User: The target is the sulfurtransferase tusA homolog from Pseudomonadota.

Target sequence: MIEYDIEVDASGLNCPLPLLRLKKALQQMMSGHVVKVIATDPAAHLDIGVYSDQTGHRILDYLKEENKQIFYIRKK

Starting minibinder, the first template: SEGESRELIKEKMAALDGAIRLVERLAEELRLFDGLEYIFKYYKEFFRRLLNKESLSEEDMNTVRDLAEIVEDAIQSLHRQIVEGIERIARGQ

A model of the two together, with the target as the first chain:
């Protein structure tokens, strides 16, 4: 699950900035396309998760590494 | 306009204050998401920083609009969880 159409590097940004970057990217995408988001704020998983649940954009995969999180999200 | 953006900030900060109070009062009883209060507090803090700026750039005004939509979605999530929690209690679960 590593294929994506757009990458958003939000490393070093505190919430809500990673989510704002994700939202901006989604506005430029076609339905069904996938964005990869890289975030380092531990709160990003909760922040992005709530947003995904409410909007219908689907988290396809979530990878947690020692100092970063990677989200693959498909635009509804 | 900058005036419209500042008014939107104030509106959403007030909505977040209400949402925070709901979470504080209902979270344990209704099993609301852990961290909702934390998320609402940092949305409010981000808006507060924007409101305190002497002027808002075009980028700032776009950010206000985008965060306001995110806040609306998050508050709707809270309201849905409250309804689900009440229904769960009514069913004896």
């Amino acid at each position: 699950m590593i294929e994506y159409d757009i990458e958003v590097d939000a490393s070093g940004l505190n919430c809500p900035l990673p989510l704002l970057r994700l939202k901006k990217a989604l506005q430029q995408m076609m339905s069904g396309h996938v964005v990869k988001v890289i975030a380092t704020d531990p709160a990003a998983h909760l922040d992005i998760g709530v947003y995904s649940d409410q909007t219908g954009h689907r988290i396809l995969d979530y990878l947690k590494e020692e100092n970063k999180q990677i989200f693959y999200i498909r635009k509804k | 306009s900058e005036g419209e953006s500042r008014e939107l900030i104030k509106e959403k900060m007030a909505a977040l204050d209400g949402a925070i109070r709901l979470v504080e009062r209902l979270a344990e009883e209704l099993r609301l998401f852990d961290g909702l209060e934390y998320i609402f507090k940092y949305y409010k803090e981000f808006f507060r920083r924007l409101l305190n700026k002497e002027s808002l750039s075009e980028e700032d005004m776009n950010t206000v609009r985008d965060l306001a939509e995110i806040v609306e979605d998050a508050i709707q999530s809270l309201h849905r969880q409250i309804v689900e929690g009440i229904e769960r209690i009514a069913r004896g679960q």

Advisor: All structures and binding effects discussed here are computed predictions, not experimental findings.

User: Would binder Asp66 to Gln, Leu67 to Met and Ile70 to Trp together be considered affinity-maturing?

Advisor: No, predicted affinity erodes sharply. In the template, these residues of the binder's third helix cover target Pro16, Leu19, Leu20, Lys23 and Tyr51, and Asp66 hydrogen-bonds to target Gln27. The variant has no reliable bound structure. Tryptophan may be too bulky for the space isoleucine fills, but any of the replacements could contribute.

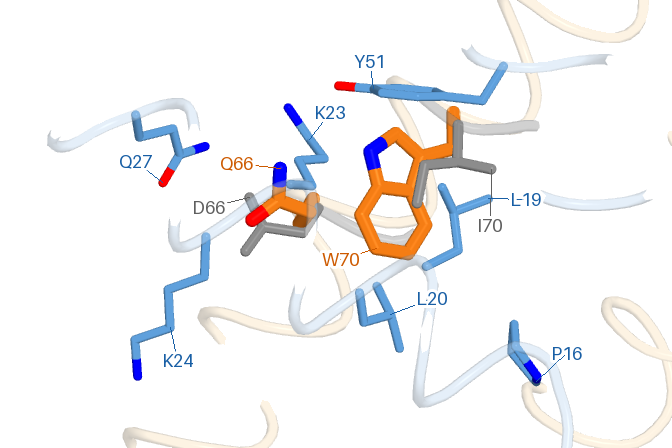
Ile70 to Trp and Asp66 to Gln overlaid on the template's pose, with old side chains gray, new ones orange, and target residues including Leu20, Lys23 and Gln27 blue. These views use one predicted model apiece and draw its polar contacts as dashes; the text goes by what most predictions agree on, which may be fewer bonds.

User: Describe the binding consequence of binder Gly35 to Trp.

Advisor: Decline, and a large one is predicted. Gly35 sits in a loop, grazing target Leu46, and with tryptophan the binder cannot be placed with confidence. The loop may need glycine's backbone freedom or lack room for a large ring.

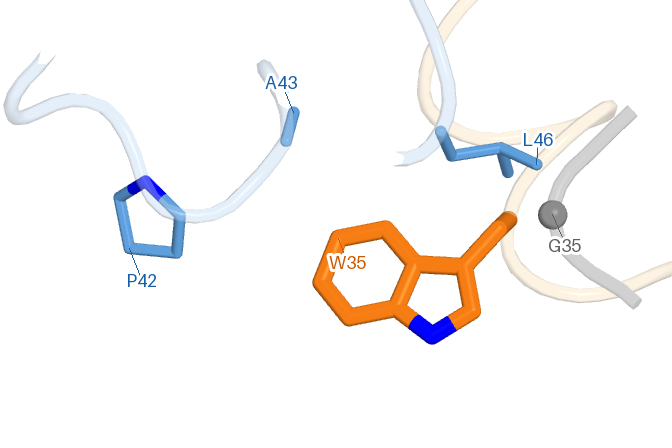
Gly35 to Trp beside target Pro42, Ala43 and Leu46.

User: Verdict on binder Ser77 to Phe?

Advisor: Strongly beneficial, by prediction. Serine, in the third helix, contacts only target Gln54, whereas phenylalanine also reaches Val50 and Asp53. The ring probably buries nonpolar surface along this target helix that serine is too small to cover. This variant becomes the template.

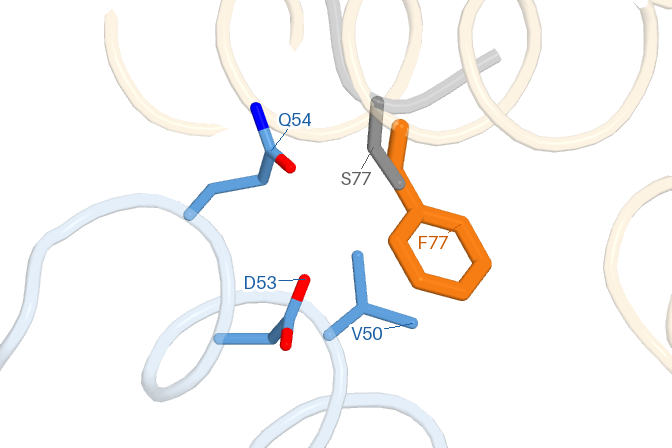
Ser77 to Phe with target Val50, Asp53 and Gln54.

User: What are binder Asp34 to Ala, Ile70 to Met and Arg80 to Phe likely to do to binding?

Advisor: They are expected to diminish it greatly. Loop residue Asp34 hardly meets the target, but Ile70 nestles among target Leu19, Leu20, Lys23 and Tyr51, and Arg80 makes a salt bridge to target Asp53 and a hydrogen bond to Gln54. No dependable complex emerges. Losing isoleucine's branched shape or arginine's polar contacts could each matter.

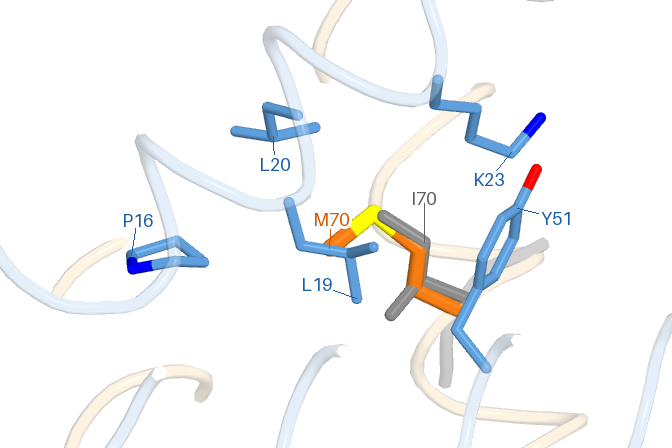
Ile70 to Met among target Leu19, Leu20, Lys23 and Tyr51.

User: Would binder Tyr43 to Asn count as an affinity-maturing change?

Advisor: No, it severely erodes modelled affinity. From the second helix, Tyr43 rests against target Pro16 and hydrogen-bonds to target Asp47. Asparagine may be too short to do either, though the variant's placement is too uncertain to tell.

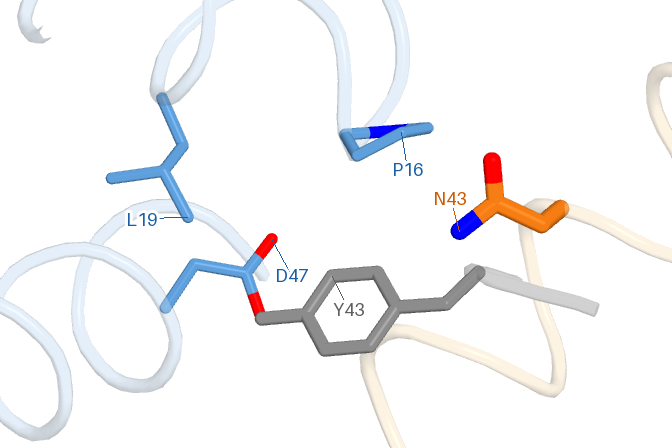
Tyr43 to Asn near target Pro16, Leu19 and Asp47.

User: What follows from binder Tyr43 to Gln with Asn62 to Asp?

Advisor: Improvement, according to the prediction. Gln43 gives up tyrosine's contacts and only brushes target Asp47. In the third helix, however, Asp62 forms a salt bridge with target Lys24, where asparagine has no steady partner. Binder Phe33 and Ile39 also gain contact with target Val50, and binder Tyr42 with target Pro16. The new charge pair and the repacking may both help. This variant is the new template.

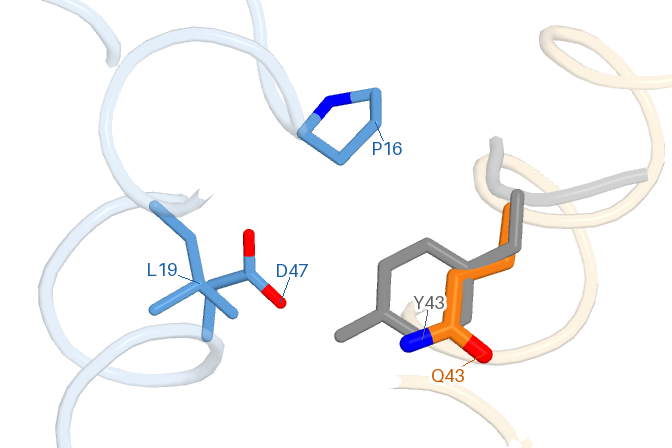
Tyr43 to Gln near target Pro16, Leu19 and Asp47.

User: Verdict on binder Asp66 to Glu, Leu67 to Lys and Asp73 to Asn?

Advisor: Predicted to be highly detrimental. In the template, Asp66 engages target Lys23, Lys24 and Gln27, Leu67 lies against target Pro16, and Asp73 meets target Gln54. The variant finds no convincing binding arrangement. A lysine charge on a nonpolar patch is a plausible cause, but its effect is not isolated.

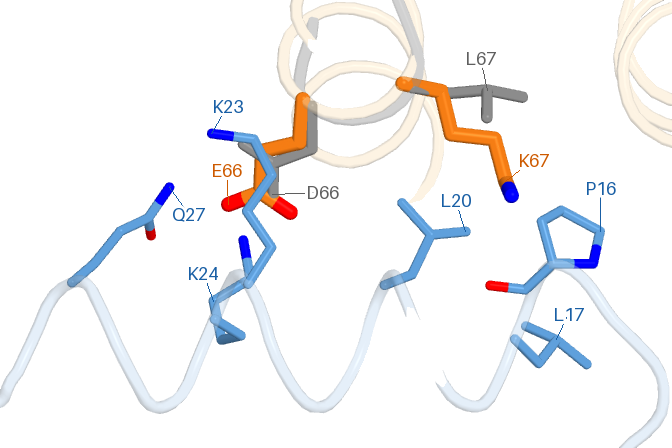
Asp66 to Glu and Leu67 to Lys overlaid on the template's pose, with target Pro16, Leu20, Lys23, Lys24 and Gln27.

User: What's binder Ile39 to Glu plus Asp73 to Pro likely to do?

Advisor: Likely diminish binding a great deal, the prediction says. Ile39, in the second helix, covers target Leu46 and Val50, while Asp73 touches target Gln54. The new contacts cannot be trusted, but chemistry suggests two problems: glutamate brings charge to a hydrophobic surface, and proline tends to disrupt a helix.

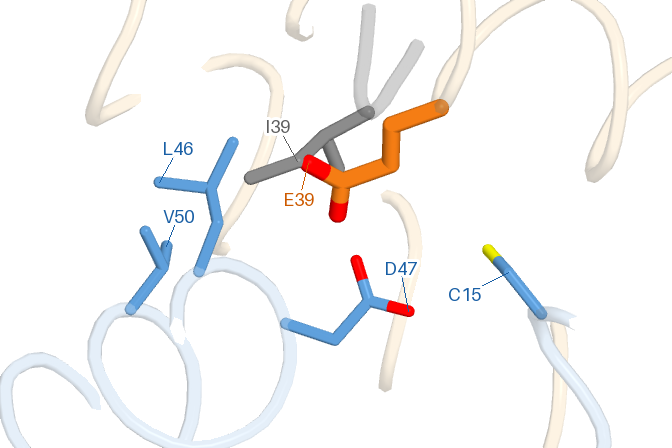
Ile39 to Glu with target Cys15, Leu46, Asp47 and Val50.

User: Would binder Tyr42 to Ser with Arg80 to Lys mature affinity?

Advisor: No, computed affinity falls steeply. Tyr42, in the second helix, contacts target Cys15 and Pro16 and hydrogen-bonds to Asp47, whereas serine keeps only Cys15. Lys80 preserves the salt bridge to target Asp53. Nearby packing shifts too, with binder Phe33 and Ile39 leaving target Val50. Losing the tyrosine therefore looks like the likelier cause.

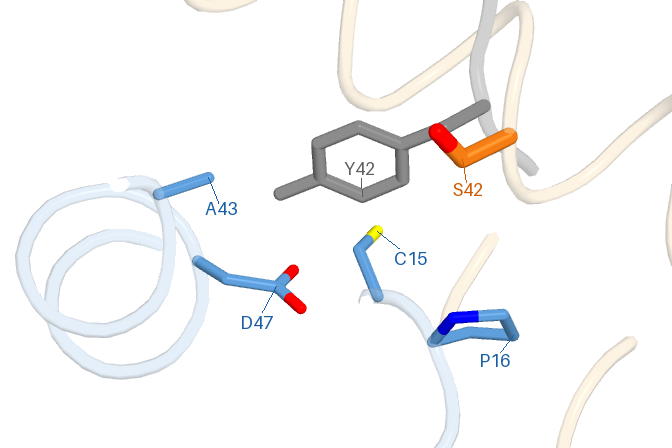
Tyr42 to Ser beside target Cys15, Pro16, Ala43 and Asp47.

User: Give me a verdict on the binder Tyr42 to Arg variant.

Advisor: Decline, predicted to be large. Arginine touches target Cys15 and hydrogen-bonds to its backbone, but loses tyrosine's contacts with target Pro16 and Asp47. Binder Phe33 and Ile39 again leave target Val50. The new bond apparently cannot make up for these losses.

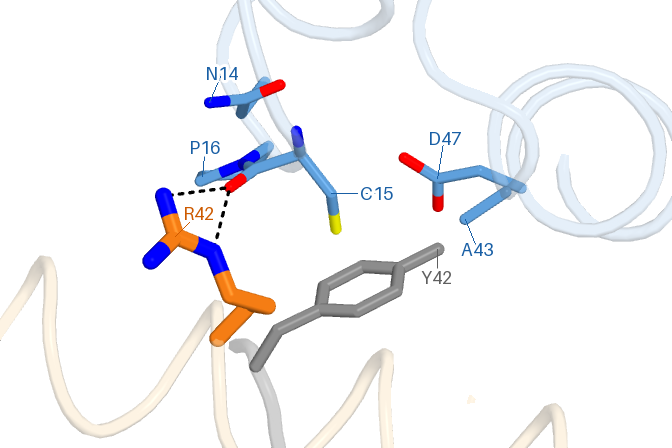
Tyr42 to Arg beside target Asn14, Cys15, Pro16 and Asp47.

User: Verdict on binder Tyr42 to Ser, Gln43 to Lys and Gln76 to Ala?

Advisor: Beneficial, by a wide predicted margin. Ser42 again keeps only target Cys15, but Lys43 now lies against target Pro16 and forms a salt bridge with Asp47, which glutamine scarcely reaches. Ala76, in the third helix, gives up a hydrogen bond to target Gln54. Lysine plausibly takes over the partners of Tyr42, which would explain why serine is tolerated here, although no variant tests it alone. All three replacements enter the template.

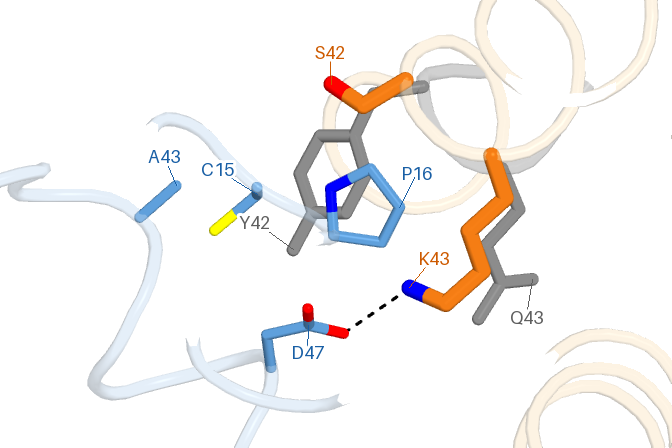
Tyr42 to Ser and Gln43 to Lys with target Cys15, Pro16, Ala43 and Asp47.

User: What's binder Phe77 to Tyr likely to do to binding?

Advisor: Likely nothing, as predicted binding is about the same. Tyrosine keeps target Val50 and Asp53 while losing Gln54, suggesting that either aromatic ring serves. The template retains phenylalanine.

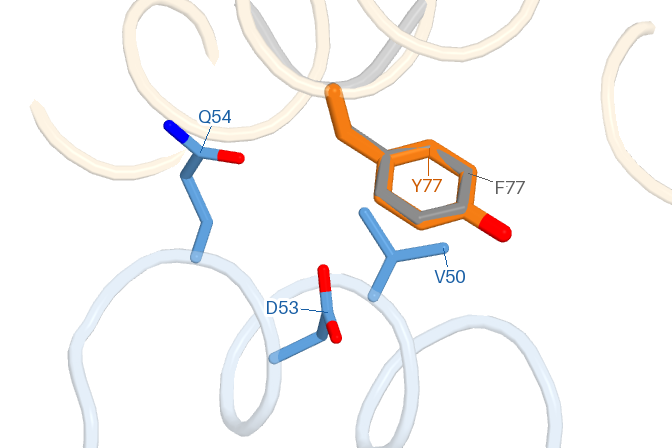
Phe77 to Tyr against target Val50, Asp53 and Gln54.

User: Would binder Ile39 to Lys, Thr63 to Ile and Arg80 to Thr be affinity-maturing?

Advisor: No, they are predicted to erode affinity heavily. In the template, Ile39 contacts target Leu46 and Asp47, Thr63 in the third helix meets target Leu20, and Arg80 hydrogen-bonds to target Gln54. The variant has no well-defined bound position. Charge at binder position 39 is again a suspect, though again other replacements accompany it.

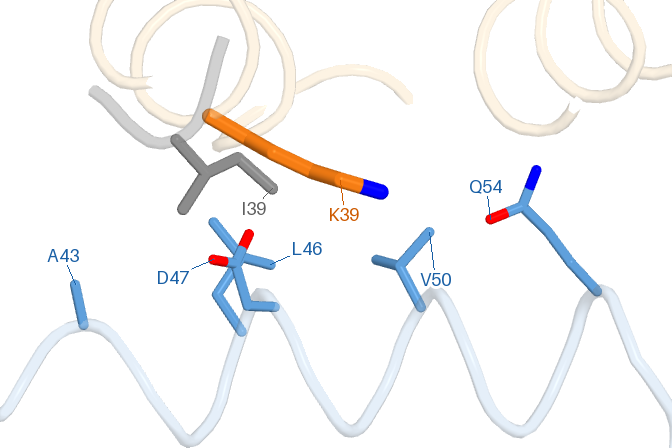
Ile39 to Lys near target Ala43, Leu46, Asp47 and Val50.

User: Sum up binder Asp34 to Gly, Asp73 to Glu and Phe77 to Gln.

Advisor: Decline, a steep one in the model. The template's Asp34 skims target Leu46, its Asp73 touches target Gln54, and its Phe77 spans target Val50, Asp53 and Gln54. How the variant would dock is unclear. Given the earlier gain from phenylalanine, removing the ring probably contributes.

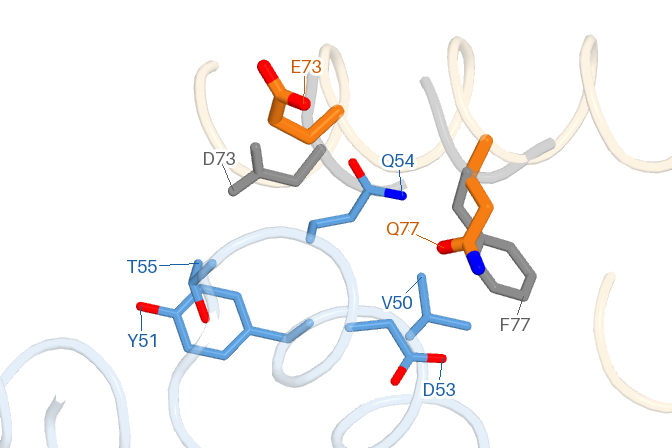
Phe77 to Gln and Asp73 to Glu with target Val50, Tyr51, Asp53 and Gln54.

User: Verdict on binder Ser42 to Gly, Lys43 to His and Phe77 to Tyr?

Advisor: Very detrimental to predicted binding. Gly42 loosens the contact with target Cys15, and His43 keeps target Pro16 but trades the salt bridge to Asp47 for a hydrogen bond. Since Tyr77 alone is about neutral, suspicion falls on the lost charge and on glycine's tendency to destabilize helices.

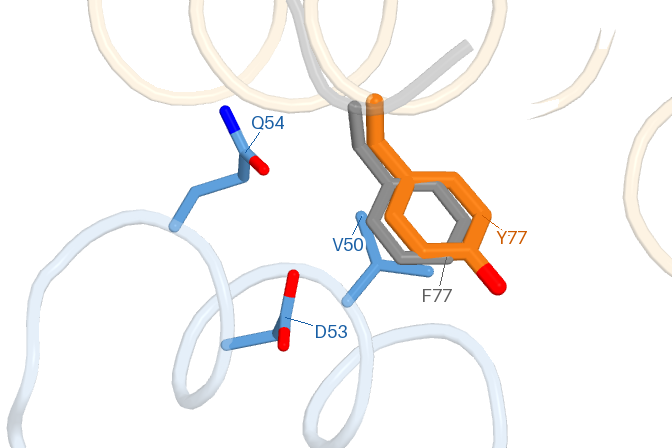
Phe77 to Tyr beside target Val50, Asp53 and Gln54.

User: What are binder Ala76 to Tyr and Phe77 to Ile likely to do?

Advisor: Likely diminish binding, with a large computed drop. Tyr76 makes fuller contact with target Gln54 than alanine does, but Ile77 covers only target Val50 and Gln54, missing Asp53. Binder Arg80 also loses its hydrogen bond to target Gln54. Isoleucine may substitute poorly for a flat ring, or the tyrosine may disturb its neighbours.

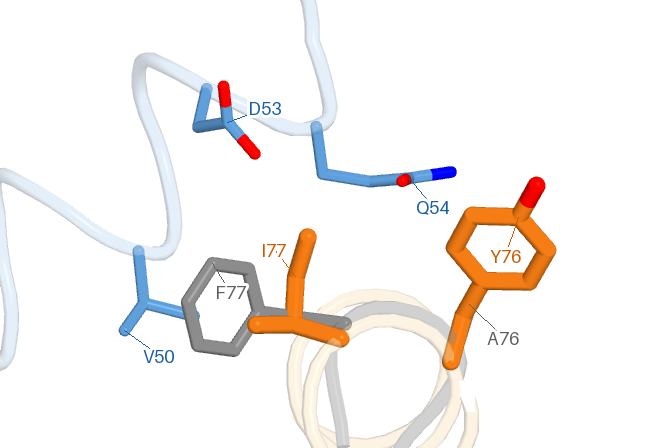
Phe77 to Ile and Ala76 to Tyr with target Val50, Asp53 and Gln54.

User: Would binder Asp73 to Ala be considered affinity-maturing?

Advisor: No, predicted affinity stays about flat. Alanine still touches target Gln54, so the carboxylate seems dispensable. Elsewhere, binder Asp62 loses its salt bridge with target Lys24, while binder Asp66 gains one with target Lys23. The template keeps Asp73.

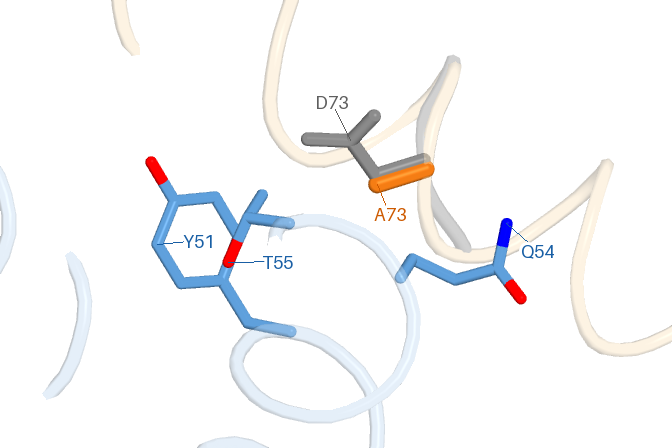
Asp73 to Ala near target Tyr51, Gln54 and Thr55.

User: A verdict on binder Asp34 to Met with Lys43 to Trp?

Advisor: Decline, and the modelled loss is large. Met34 loses aspartate's faint contact with target Leu46. Trp43 still rests on target Pro16 but cannot form a salt bridge with Asp47. Binder Phe33 and Thr63 also lose contact with target Leu46 and Leu20, respectively. The missing charge pair is a reasonable explanation, though the loop replacement may share responsibility.

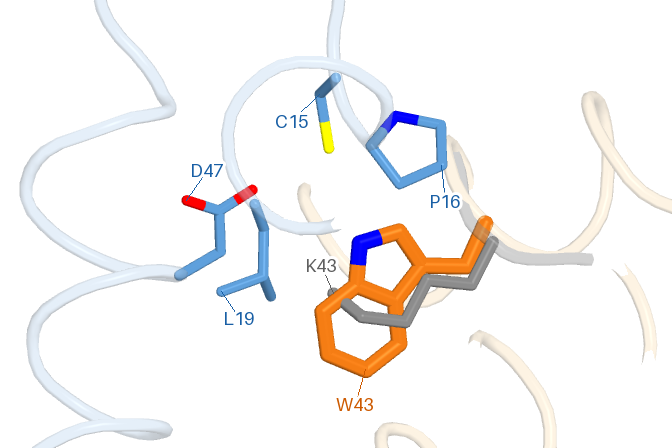
Lys43 to Trp among target Cys15, Pro16, Leu19 and Asp47.

User: Verdict on binder Leu36 to Ala?

Advisor: Detrimental, the prediction indicates. Leu36, early in the second helix, sits against target Leu46, which alanine can hardly reach. Binder Ile39 also loses target Asp47, and binder Ser42 loses target Cys15. Leucine's bulk probably helps seat this end of the helix.

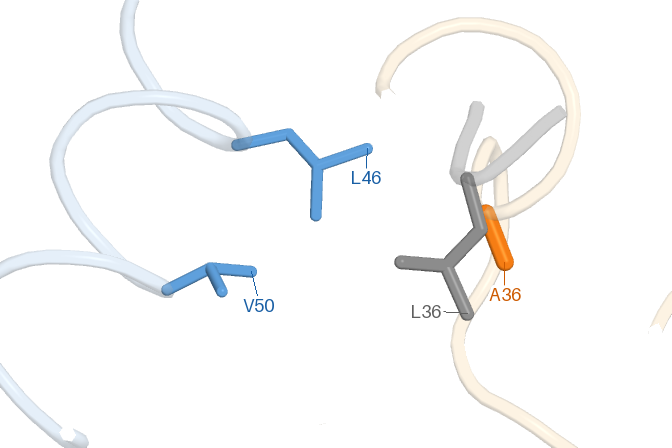
Leu36 to Ala beside target Leu46 and Val50.

User: Which design is best overall, and what does this target want from a binder?

Advisor: The best carries Tyr42 to Ser, Tyr43 to Lys, Asn62 to Asp, Gln76 to Ala and Ser77 to Phe. It is predicted to bind far better than the start, with a confidently modelled interface.

Its sequence: SEGESRELIKEKMAALDGAIRLVERLAEELRLFDGLEYIFKSKKEFFRRLLNKESLSEEDMDTVRDLAEIVEDAIAFLHRQIVEGIERIARGQ

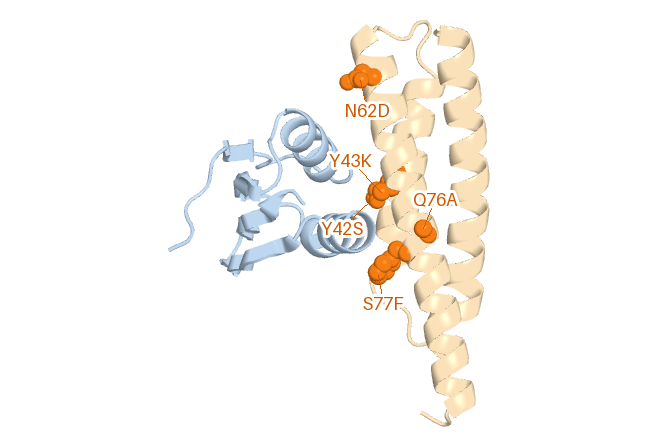
The whole final complex, with the target pale blue, the binder pale orange and side chains that differ from the start as orange spheres.

The predictions favor hydrophobic packing bordered by complementary charges. Binder Phe33, Leu36 and Ile39 gather around target Leu46, while binder Phe46, Leu67 and Ile70 cover the patch around target Pro16 and Leu20. The clearest single preference is an aromatic ring, phenylalanine or tyrosine, at binder position 77 over target Val50 and Asp53.

They also favor a partner for target Pro16 and Asp47, supplied in the best design by binder Lys43 beside a small Ser42. Acidic binder residues 62, 66 and 69 face target Lys23 and Lys24, and binder Arg80 hydrogen-bonds to target Gln54, though none of these is tested alone. Binder position 73 tolerates alanine.

On the binder, the predictions argue against tryptophan at 35, trimming Leu36, and removing Tyr42 without another partner for target Asp47. More tentatively, since the evidence comes from combined replacements, they disfavor charge at 39 or 67, tryptophan or methionine at 70, losing the lysine at 43 or the ring at 77, and proline or glycine within the contacting helices.